Target, ribonuclease VapC from Pseudomonadota: MNWLLDSNILIDYLNGIGPAADVIGKAEATSISRVTWIEVLVGAESPEQTKSLSAWLARFTIIEIDAAIAERAIELRRSRRLRLPDLLIWASAQVHGLILVSRNTRDFPADQPGIHVPYRIRRS

Starting nanobody, numbered sequentially along its chain: DVQLVESGGGLVQAGGSLRVSCAASGRTFDLIAMGWFRQAPGKEREFVAAIFFFNGNTYYADSVKGRFTISRDSAKNTVYLQMNSLKPEDTAVYYCAAEEIPNPGYYYDESAYDYWGQGTQVTVSS

Here is the predicted structure of the unmutated complex.
């Protein structure tokens, strides 16, 4: 399985959103961006929780931001109005030939090649 | 290992209020959620409420929404269930449950929870 999980999938799981649990359960050998790693860990309550979440995140292959990803993010910026974290996540998926898995259809349109939308949440 | 100890159960008149507590001890840093289930005599154990630790999201069974409130004191690793407007139908043993950061599951399913307390009796008299 060649998935890269967007940050909102992991955060949804940690917040009790059941469909996110299903996605993570399917994705035994899955990647995340270093950006996602940061976004999850900044939400930790304590150094102990940071350590626990970091150990959990080690189940994923973590893709570092290198020059190729940075250059692709610059190209994406020219055609997309995305925040820098989203540009880096999408670029990471593109450079590594991975399917970007996200529920954020506003920023990651489902009609683009290489995007998978596994579930939607009602507005809360 | 995590141990869960419930307290605060008792007898209360219909329309009254009661607060139950669940203190977690041991290896608590891996916990992502705690919740309450209840079992009335002759019935299956059912979901009551849950709180997720990452952002404080709470979830409730429809039968208790608006009457029960779950909350957490993270410094004490303790969750509370404030039960207002109690009805005789709320009479049950209330069990505390906790979920680690591991395999995913749905918050309303018993199978999502790794640790369980011994239960505390809540009796609502008419």
């Amino acid at each position: 399985m060649n998935w890269l999980l967007d940050s909102n999938i992991l955060i949804d799981y940690l917040n009790g959103i059941g469909p996110a649990a299903d996605v993570i359960g399917k994705a035994e050998a899955t990647s995340i961006s270093r950006v996602t790693w940061i976004e999850v860990l900044v939400g930790a309550e304590s150094p102990e929780q940071t350590k626990s979440l970091s150990a959990w995140l080690a189940r994923f292959t973590i893709i570092e931001i290198d020059a190729a990803i940075a250059e692709r993010a610059i190209e994406l910026r020219r055609s997309r109005r995305l925040r820098l974290p989203d540009l880096l996540i999408w670029a990471s998926a593109q450079v590594h030939g991975l399917i970007l898995v996200s529920r954020n259809t506003r920023d990651f349109p489902a009609d683009q090649p290489g995007i998978h939308v596994p579930y939607r949440i009602r507005r809360s | 290992d995590v141990q869960l100890v419930e307290s605060g159960g008792g007898l209360v008149q219909a329309g009254g209020s009661l607060r139950v507590s669940c203190a977690a001890s041991g290896r608590t840093f891996d916990l992502i959620a705690m919740g309450w289930f209840r079992q009335a005599p002759g019935k299956e154990r059912e979901f009551v409420a849950a709180i997720f630790f990452f952002n404080g999201n709470t979830y409730y069974a429809d039968s208790v929404k608006g009457r029960f409130t779950i909350s957490r004191d993270s410094a004490k690793n303790t969750v509370y269930l404030q039960m207002n407007s109690l009805k005789p139908e709320d009479t049950a043993v209330y069990y505390c449950a906790a979920e680690e950061i591991p395999n995913p599951g749905y918050y309303y399913d018993e199978s999502a929870y790794d640790y369980w307390g011994q239960g505390t009796q809540v009796t609502v008299s008419s």

All structures and binding effects here are computed rather than measured, so they may be mistaken.

## Mutant 1

Q: What do I32N in the nanobody's CDR1 and I101L and P104G in its CDR3 do?

A: Predicted affinity increases, and this mutant becomes the running best. Leu101 keeps isoleucine's contact with target Trp56 and trades target Leu53 for Leu14. Asn32 and Gly104 only graze target Tyr13, which their predecessors rested against, and framework Arg72 loses its salt bridge to target Glu45. These contacts do not explain the gain, and no single substitution can take the credit.

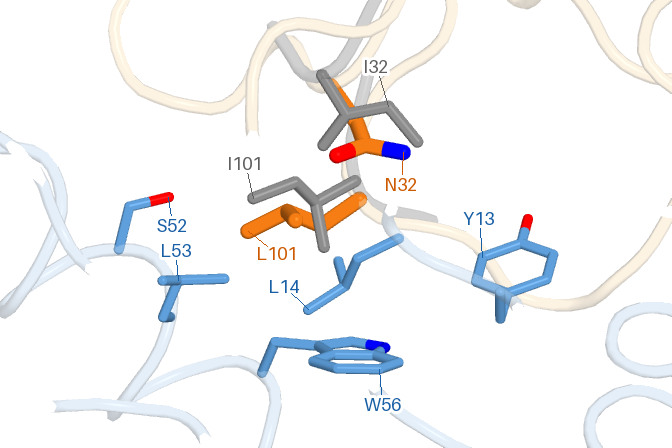
I101L and I32N near target Tyr13, Leu14 and Trp56, with old side chains gray, new ones orange and target residues blue. Throughout, dashed lines are the polar contacts of just the one model drawn; a bond that most other predictions lack is treated as absent in the text.

## Mutant 2

Q: What happens with P102E alone, in CDR3?

A: The substitution increases predicted affinity and is carried forward. Proline lay against target Trp56, whereas glutamate forms a salt bridge with target Arg59. The backbones of Glu102 and Leu101 also gain hydrogen bonds to target Tyr13, although CDR2 loses some contact with target Asn15 and Gly16. Removing proline frees a backbone NH and relaxes the loop, which may matter more than the added charge.

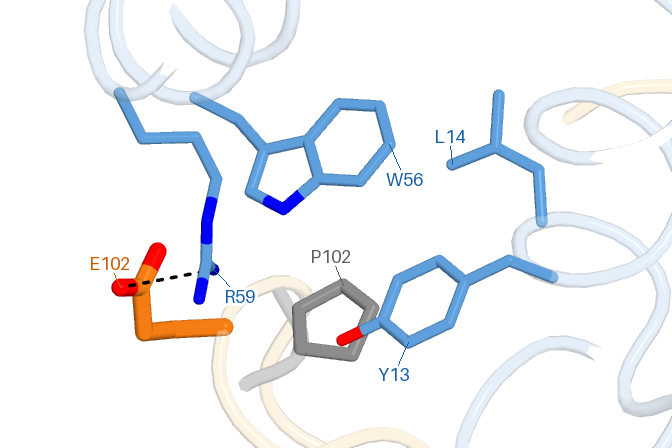
P102E with target Tyr13, Trp56 and Arg59.

## Mutant 3

Q: How does the CDR2 pair F53Y and F54I fare?

A: Predicted affinity decreases, so mutant 2 remains the running best. Phe54 reaches into a largely hydrophobic pocket formed by target Ile11, Leu14, Val40, Gly43 and Leu53. Ile54 keeps Leu14 and Leu53 and picks up Gln49, but misses the rest, suggesting that a short, branched side chain fills the pocket poorly. Position 53 also loses its backbone hydrogen bond to target Gln49.

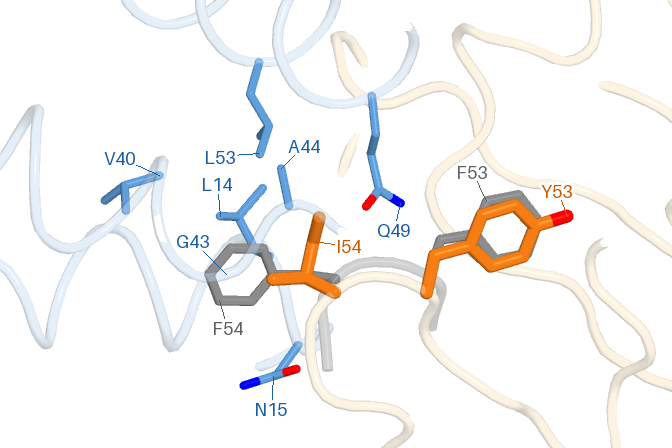
F54I and F53Y among target Leu14, Val40, Gln49 and Leu53.

## Mutant 4

Q: What follows from N57D in CDR2 with Y107K in CDR3?

A: The pair decreases predicted affinity and is dropped. Asn57 hydrogen-bonds to target Asn15, while Asp57, whose charged side chain cannot donate a hydrogen bond, only skims it. Lys107 preserves tyrosine's packing and backbone hydrogen bond with target Gly16. The visible loss is at position 57, though either substitution could contribute.

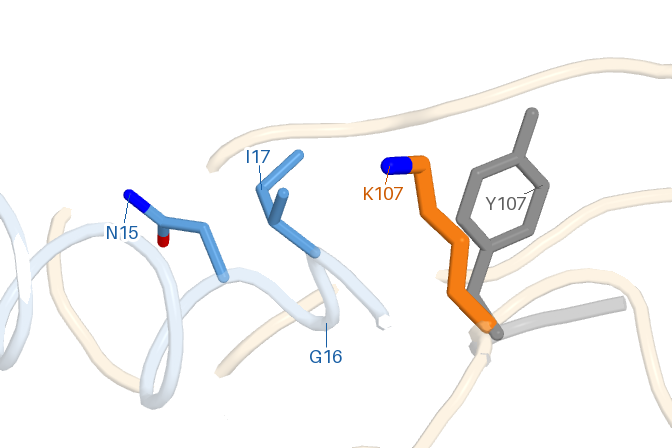
Y107K beside target Asn15, Gly16 and Ile17.

## Mutant 5

Q: What is the effect of G105K and Y107V, both in CDR3?

A: Against the running best, predicted affinity decreases, and neither is kept. Gly105 lies loosely along target Gly16 to Gly18 and Ala21, but lysine brushes only Ala21. Val107 gives up tyrosine's packing and backbone hydrogen bond with target Gly16, and the nanobody's Phe53 loses its bond to target Gln49. The loop may need glycine's small size or flexibility to settle here.

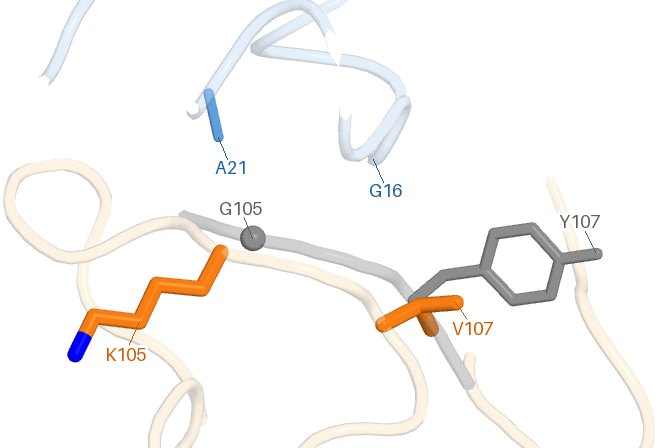
G105K and Y107V near target Gly16 and Ala21.

## Mutant 6

Q: What do F53L and F54Y do in CDR2?

A: Predicted affinity increases, making this the running best. Tyr54 keeps an aromatic ring against target Leu14, Gly43 and Leu53, and trades packing with Ile11 and Val40 for a hydrogen bond to the Val40 backbone. A ring tipped with a hydroxyl plausibly suits a greasy pocket with an exposed backbone group.

Leu53 in the nanobody loses the backbone bond to target Gln49, while Asp30 gains a hydrogen bond to target Ser52, and Asn32 and Asn57 settle against target Leu14 and Asn15, respectively. The gain belongs to the pair.

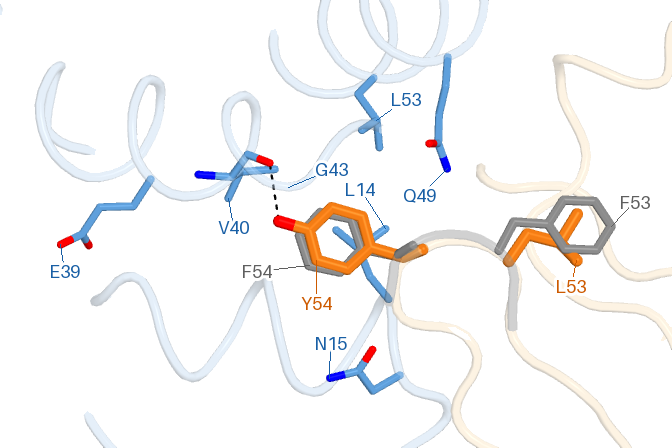
F54Y and F53L with target Leu14, Val40, Gly43 and Leu53.

## Mutant 7

Q: What comes of F52Y in CDR2 together with L101G and Y106Q in CDR3?

A: Predicted affinity decreases sharply, and mutant 6 stays in place. The complex cannot be modelled reliably, so the new contacts are unknown. In the running best, Phe52 covers target Asn15 and Gly16, and Leu101 meets target Ser52, Leu53 and Trp56. Tyr106 lies over target Gly18 and Pro19 and hydrogen-bonds to Asp22. Disturbing these separate patches together may remove too much support.

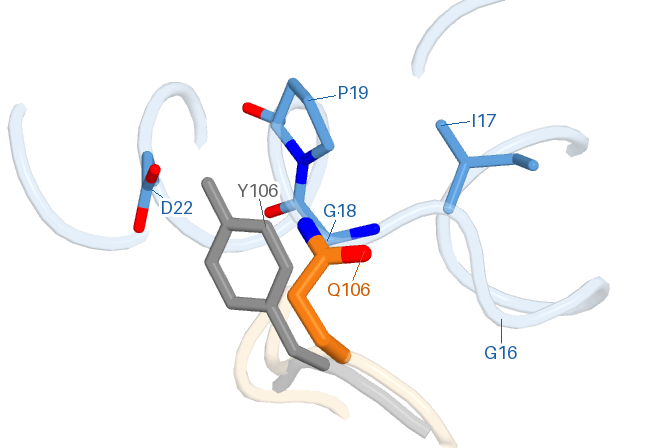
Y106Q, overlaid on the earlier design's pose, near target Gly18, Pro19 and Asp22.

## Mutant 8

Q: How does CDR3 respond to N103S, G105N and Y106F?

A: There is a large decrease in predicted affinity, and all are discarded. Phe106 still covers target Gly18 and Pro19 but has no hydroxyl to offer Asp22. Ser103 stays peripheral, and Asn105 loses glycine's light contacts. The nanobody's Asn32 also lets go of target Leu14, and Gly104 loses a backbone hydrogen bond to target Tyr13, so the disturbance seems to spread.

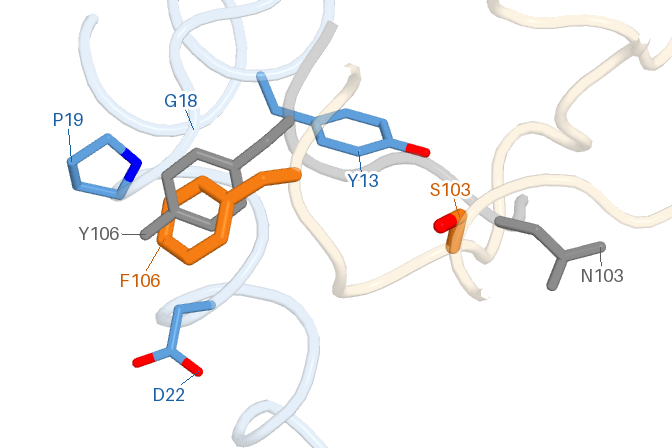
Y106F and N103S with target Tyr13, Pro19 and Asp22.

## Mutant 9

Q: What does Y59W do on its own in CDR2?

A: Predicted affinity is essentially unchanged, so Tyr59 is retained. Tryptophan also hydrogen-bonds to the backbone of target Asn15, and its larger ring adds contact with target Gly16 and Ile17. Nanobody Phe52 and Asn57 gain contacts, but Asn32 loses its hold on target Leu14. These changes may cancel out.

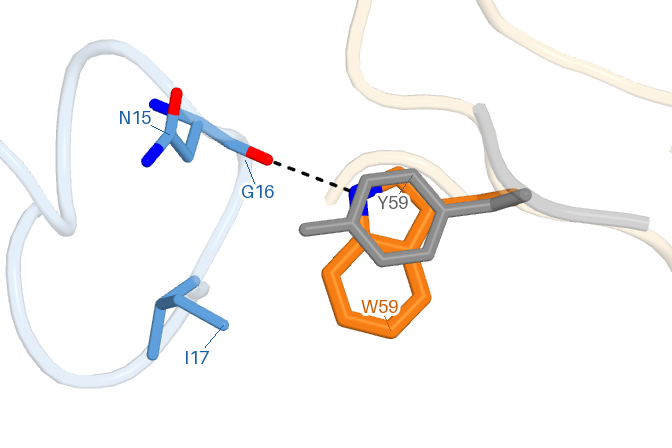
Y59W alongside target Asn15, Gly16 and Ile17.

## Mutant 10

Q: What about D30G in CDR1 with Y107E in CDR3?

A: Predicted affinity decreases steeply, leaving the running best as it is. Gly30 has no side chain to maintain aspartate's hydrogen bond with target Ser52, and Asn32 loses its bond to the backbone of target Leu14. Position 107 makes only glancing contact before and after. A looser CDR1 could be responsible, as could losing a tyrosine that helps shape CDR3.

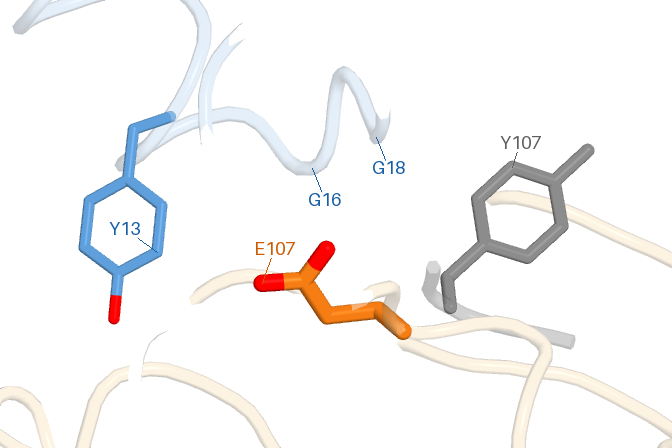
Y107E near target Tyr13, Gly16 and Gly18.

## Mutant 11

Q: What happens when CDR3 receives G105Y and Y106N?

A: The mutant shows a large decrease in predicted affinity and is set aside. Asn106 reaches target Gly18 but neither Pro19 nor Asp22. Tyr105 only skims target Ala21, so a ring placed one position earlier does not take over those contacts. As in mutant 8, nanobody Asn32 loses target Leu14, and Gly104 loses its bond to target Tyr13.

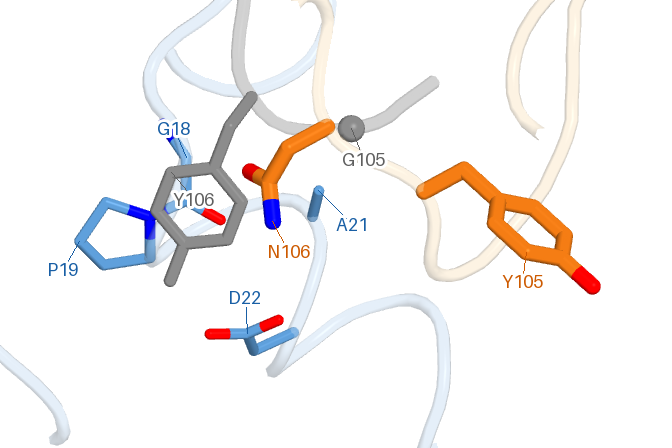
Y106N and G105Y with target Pro19, Ala21 and Asp22.

## Mutant 12

Q: How do Y54S and N55G in CDR2 affect the design?

A: They decrease predicted affinity greatly and are not carried forward. No dependable binding arrangement emerges. Serine is probably too short to fill the pocket around target Leu14 and Leu53, or to reach Val40 with its hydroxyl. Glycine also removes the amide with which Asn55 hydrogen-bonds to target Asn15.

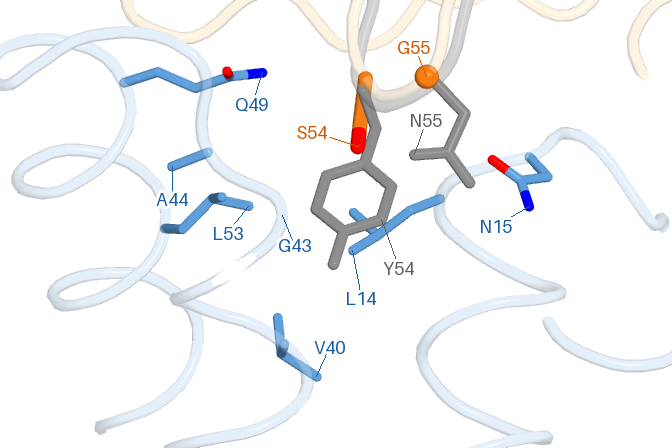
Y54S and N55G, overlaid on the earlier design's pose, near target Leu14, Asn15 and Val40.

## Mutant 13

Q: What results from Y54F in CDR2 plus L101I and Y106L in CDR3?

A: Predicted affinity decreases by a wide margin, and the running best stands. Phe54 stays in the pocket without the hydrogen bond to target Val40. Leu106 retains target Gly18 but loses Pro19 and Asp22. Ile101 keeps target Trp56 and the backbone bond to Tyr13, exchanging Ser52 and Leu53 for Leu14. Hydrophobic bulk alone appears not to replace the tyrosines, though their effects are not separated here.

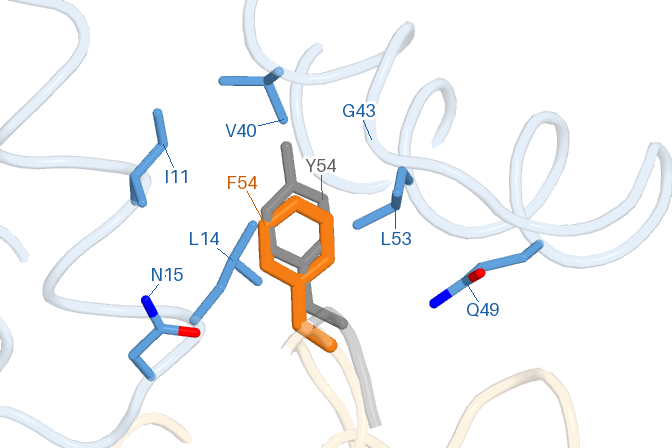
Y54F among target Leu14, Val40, Gly43 and Leu53.

## Mutant 14

Q: What do N32I, Y54F and Y107S, one in each CDR, do together?

A: Predicted affinity decreases, and the set is dropped. Ile32 rests against target Tyr13 and Leu14 but cannot make asparagine's hydrogen bond to the Leu14 backbone. Phe54 again lacks the bond to target Val40, and also exchanges Gly43 for Gln49. Ser107 loses tyrosine's faint contact with target Gly16. The missing hydroxyl at position 54 is one plausible cause.

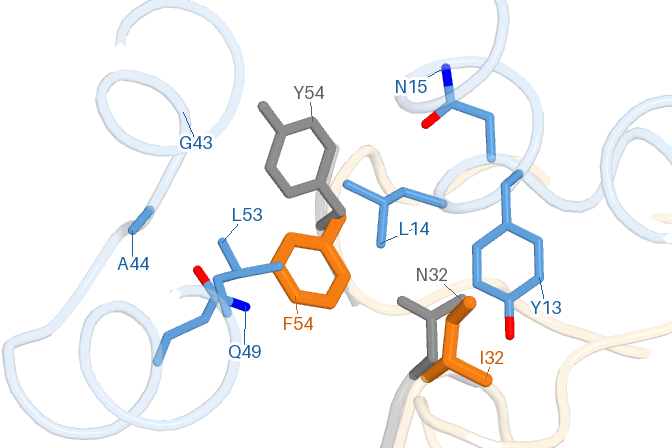
Y54F and N32I with target Tyr13, Leu14, Gln49 and Leu53.

## Mutant 15

Q: What is the outcome of F52A and Y59F in CDR2 with Y106R in CDR3?

A: A large decrease in predicted affinity rules this mutant out. Ala52 leaves little of phenylalanine's packing against target Asn15 and Gly16, and Phe59 touches Asn15 without hydrogen-bonding to its backbone. Arg106 forms a salt bridge with target Asp22 but abandons Gly18 and Pro19. The charge pairing apparently cannot offset the combined losses.

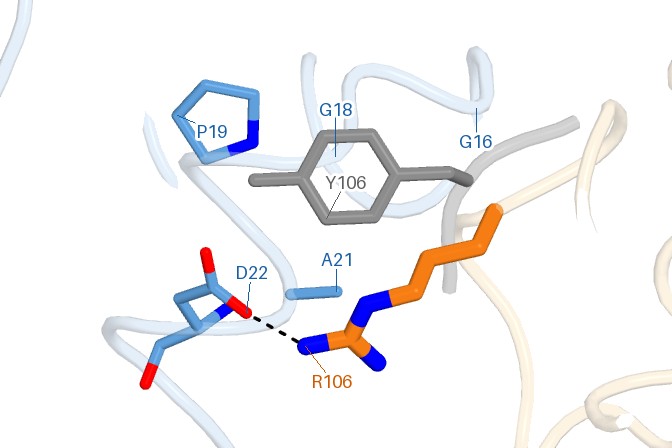
Y106R near target Gly18, Pro19 and Asp22.

## Mutant 16

Q: How does Y54Q in CDR2 fare with G105A and Y106F in CDR3?

A: Predicted affinity decreases drastically, and none is adopted. The modelled complex is too uncertain to show new contacts. Glutamine can hydrogen-bond but offers no aromatic ring to the pocket around target Leu14. Phe106 lacks the hydroxyl that binds target Asp22, and Ala105 restricts the backbone. Any of these could contribute.

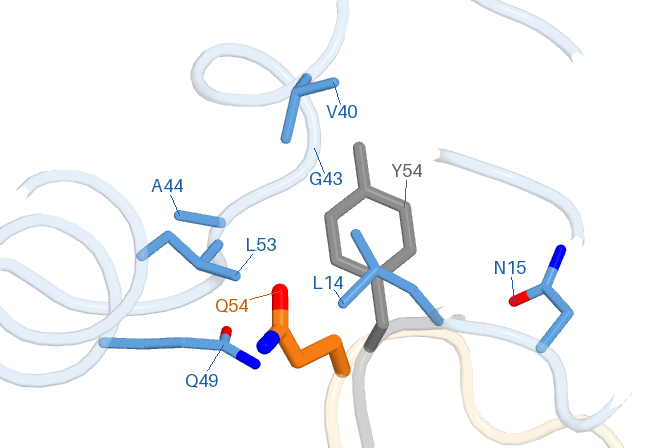
Y54Q, overlaid on the earlier design's pose, near target Leu14, Val40 and Leu53.

## Mutant 17

Q: What do N32L in CDR1 and E102G in CDR3 change?

A: Predicted affinity holds about level, and the running best is retained. Leu32 swaps the hydrogen bond to target Leu14 for packing against Tyr13 and Leu14. Gly102 keeps the backbone bond to target Tyr13, and Asn103 gains one as Leu101 and Gly104 lose theirs. Glutamate's salt bridge to target Arg59 is already absent in the running best, which supports the inference that P102E helps mainly through the backbone.

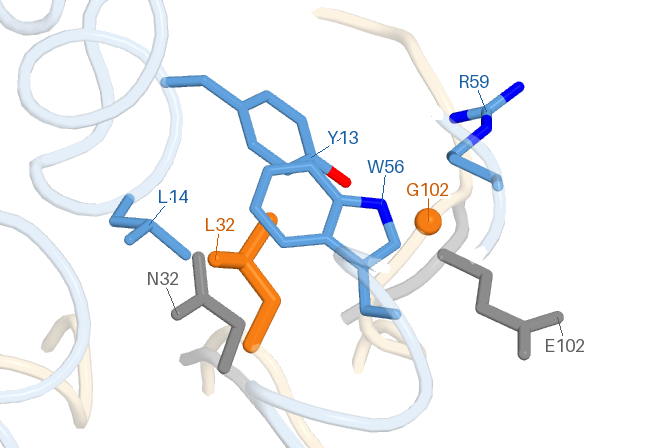
N32L and E102G with target Tyr13, Leu14, Trp56 and Arg59.

## The overall best design

Mutant 6 is the overall best, carrying I32N, F53L, F54Y, I101L, P102E and P104G. Its predicted affinity is far above that of the starting nanobody, and its interface is modelled with confidence.

Final sequence: DVQLVESGGGLVQAGGSLRVSCAASGRTFDLNAMGWFRQAPGKEREFVAAIFLYNGNTYYADSVKGRFTISRDSAKNTVYLQMNSLKPEDTAVYYCAAEELENGGYYYDESAYDYWGQGTQVTVSS

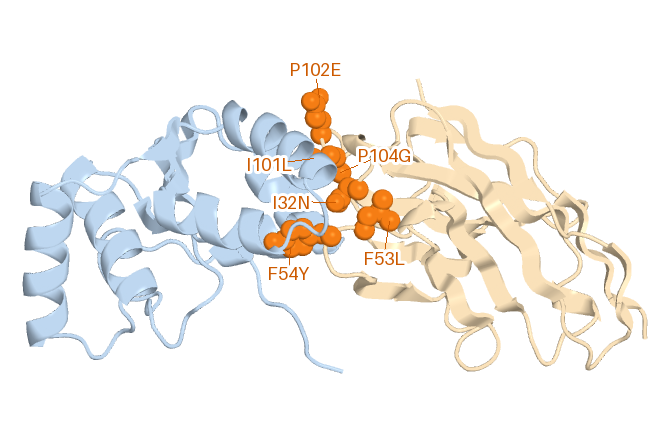
The whole final complex, with the target pale blue, the nanobody pale orange and side chains that differ from the start shown as orange spheres.

## What the predictions favor

The predictions favor tyrosine at nanobody positions 54 and 106, where it both packs and hydrogen-bonds. Tyr54 fills the pocket of target Leu14, Gly43 and Leu53 and bonds to the Val40 backbone. Tyr106 covers target Gly18 and Pro19 and bonds to Asp22. Every mutant that replaces either tyrosine decreases predicted affinity, though always alongside other substitutions.

In CDR3, the favored design has a hydrophobic Leu101 against target Leu53 and Trp56, and a proline-free backbone at 102 and 104 that can bond to target Tyr13. In CDR2, Phe52, Asn55 and Asn57 surround target Asn15, and position 59 accepts tyrosine or tryptophan, both aromatic hydrogen-bond donors. Nanobody Asp30 bonds to target Ser52, and framework Arg72 pairs with target Glu45. Position 32 appears to tolerate asparagine or leucine.

The predictions argue against small or nonaromatic residues at 54 and 106, and against removing either hydroxyl. More tentatively, they disfavor adding a side chain at Gly105, replacing Tyr107, or stripping away the groups that contact target Asn15 and Ser52.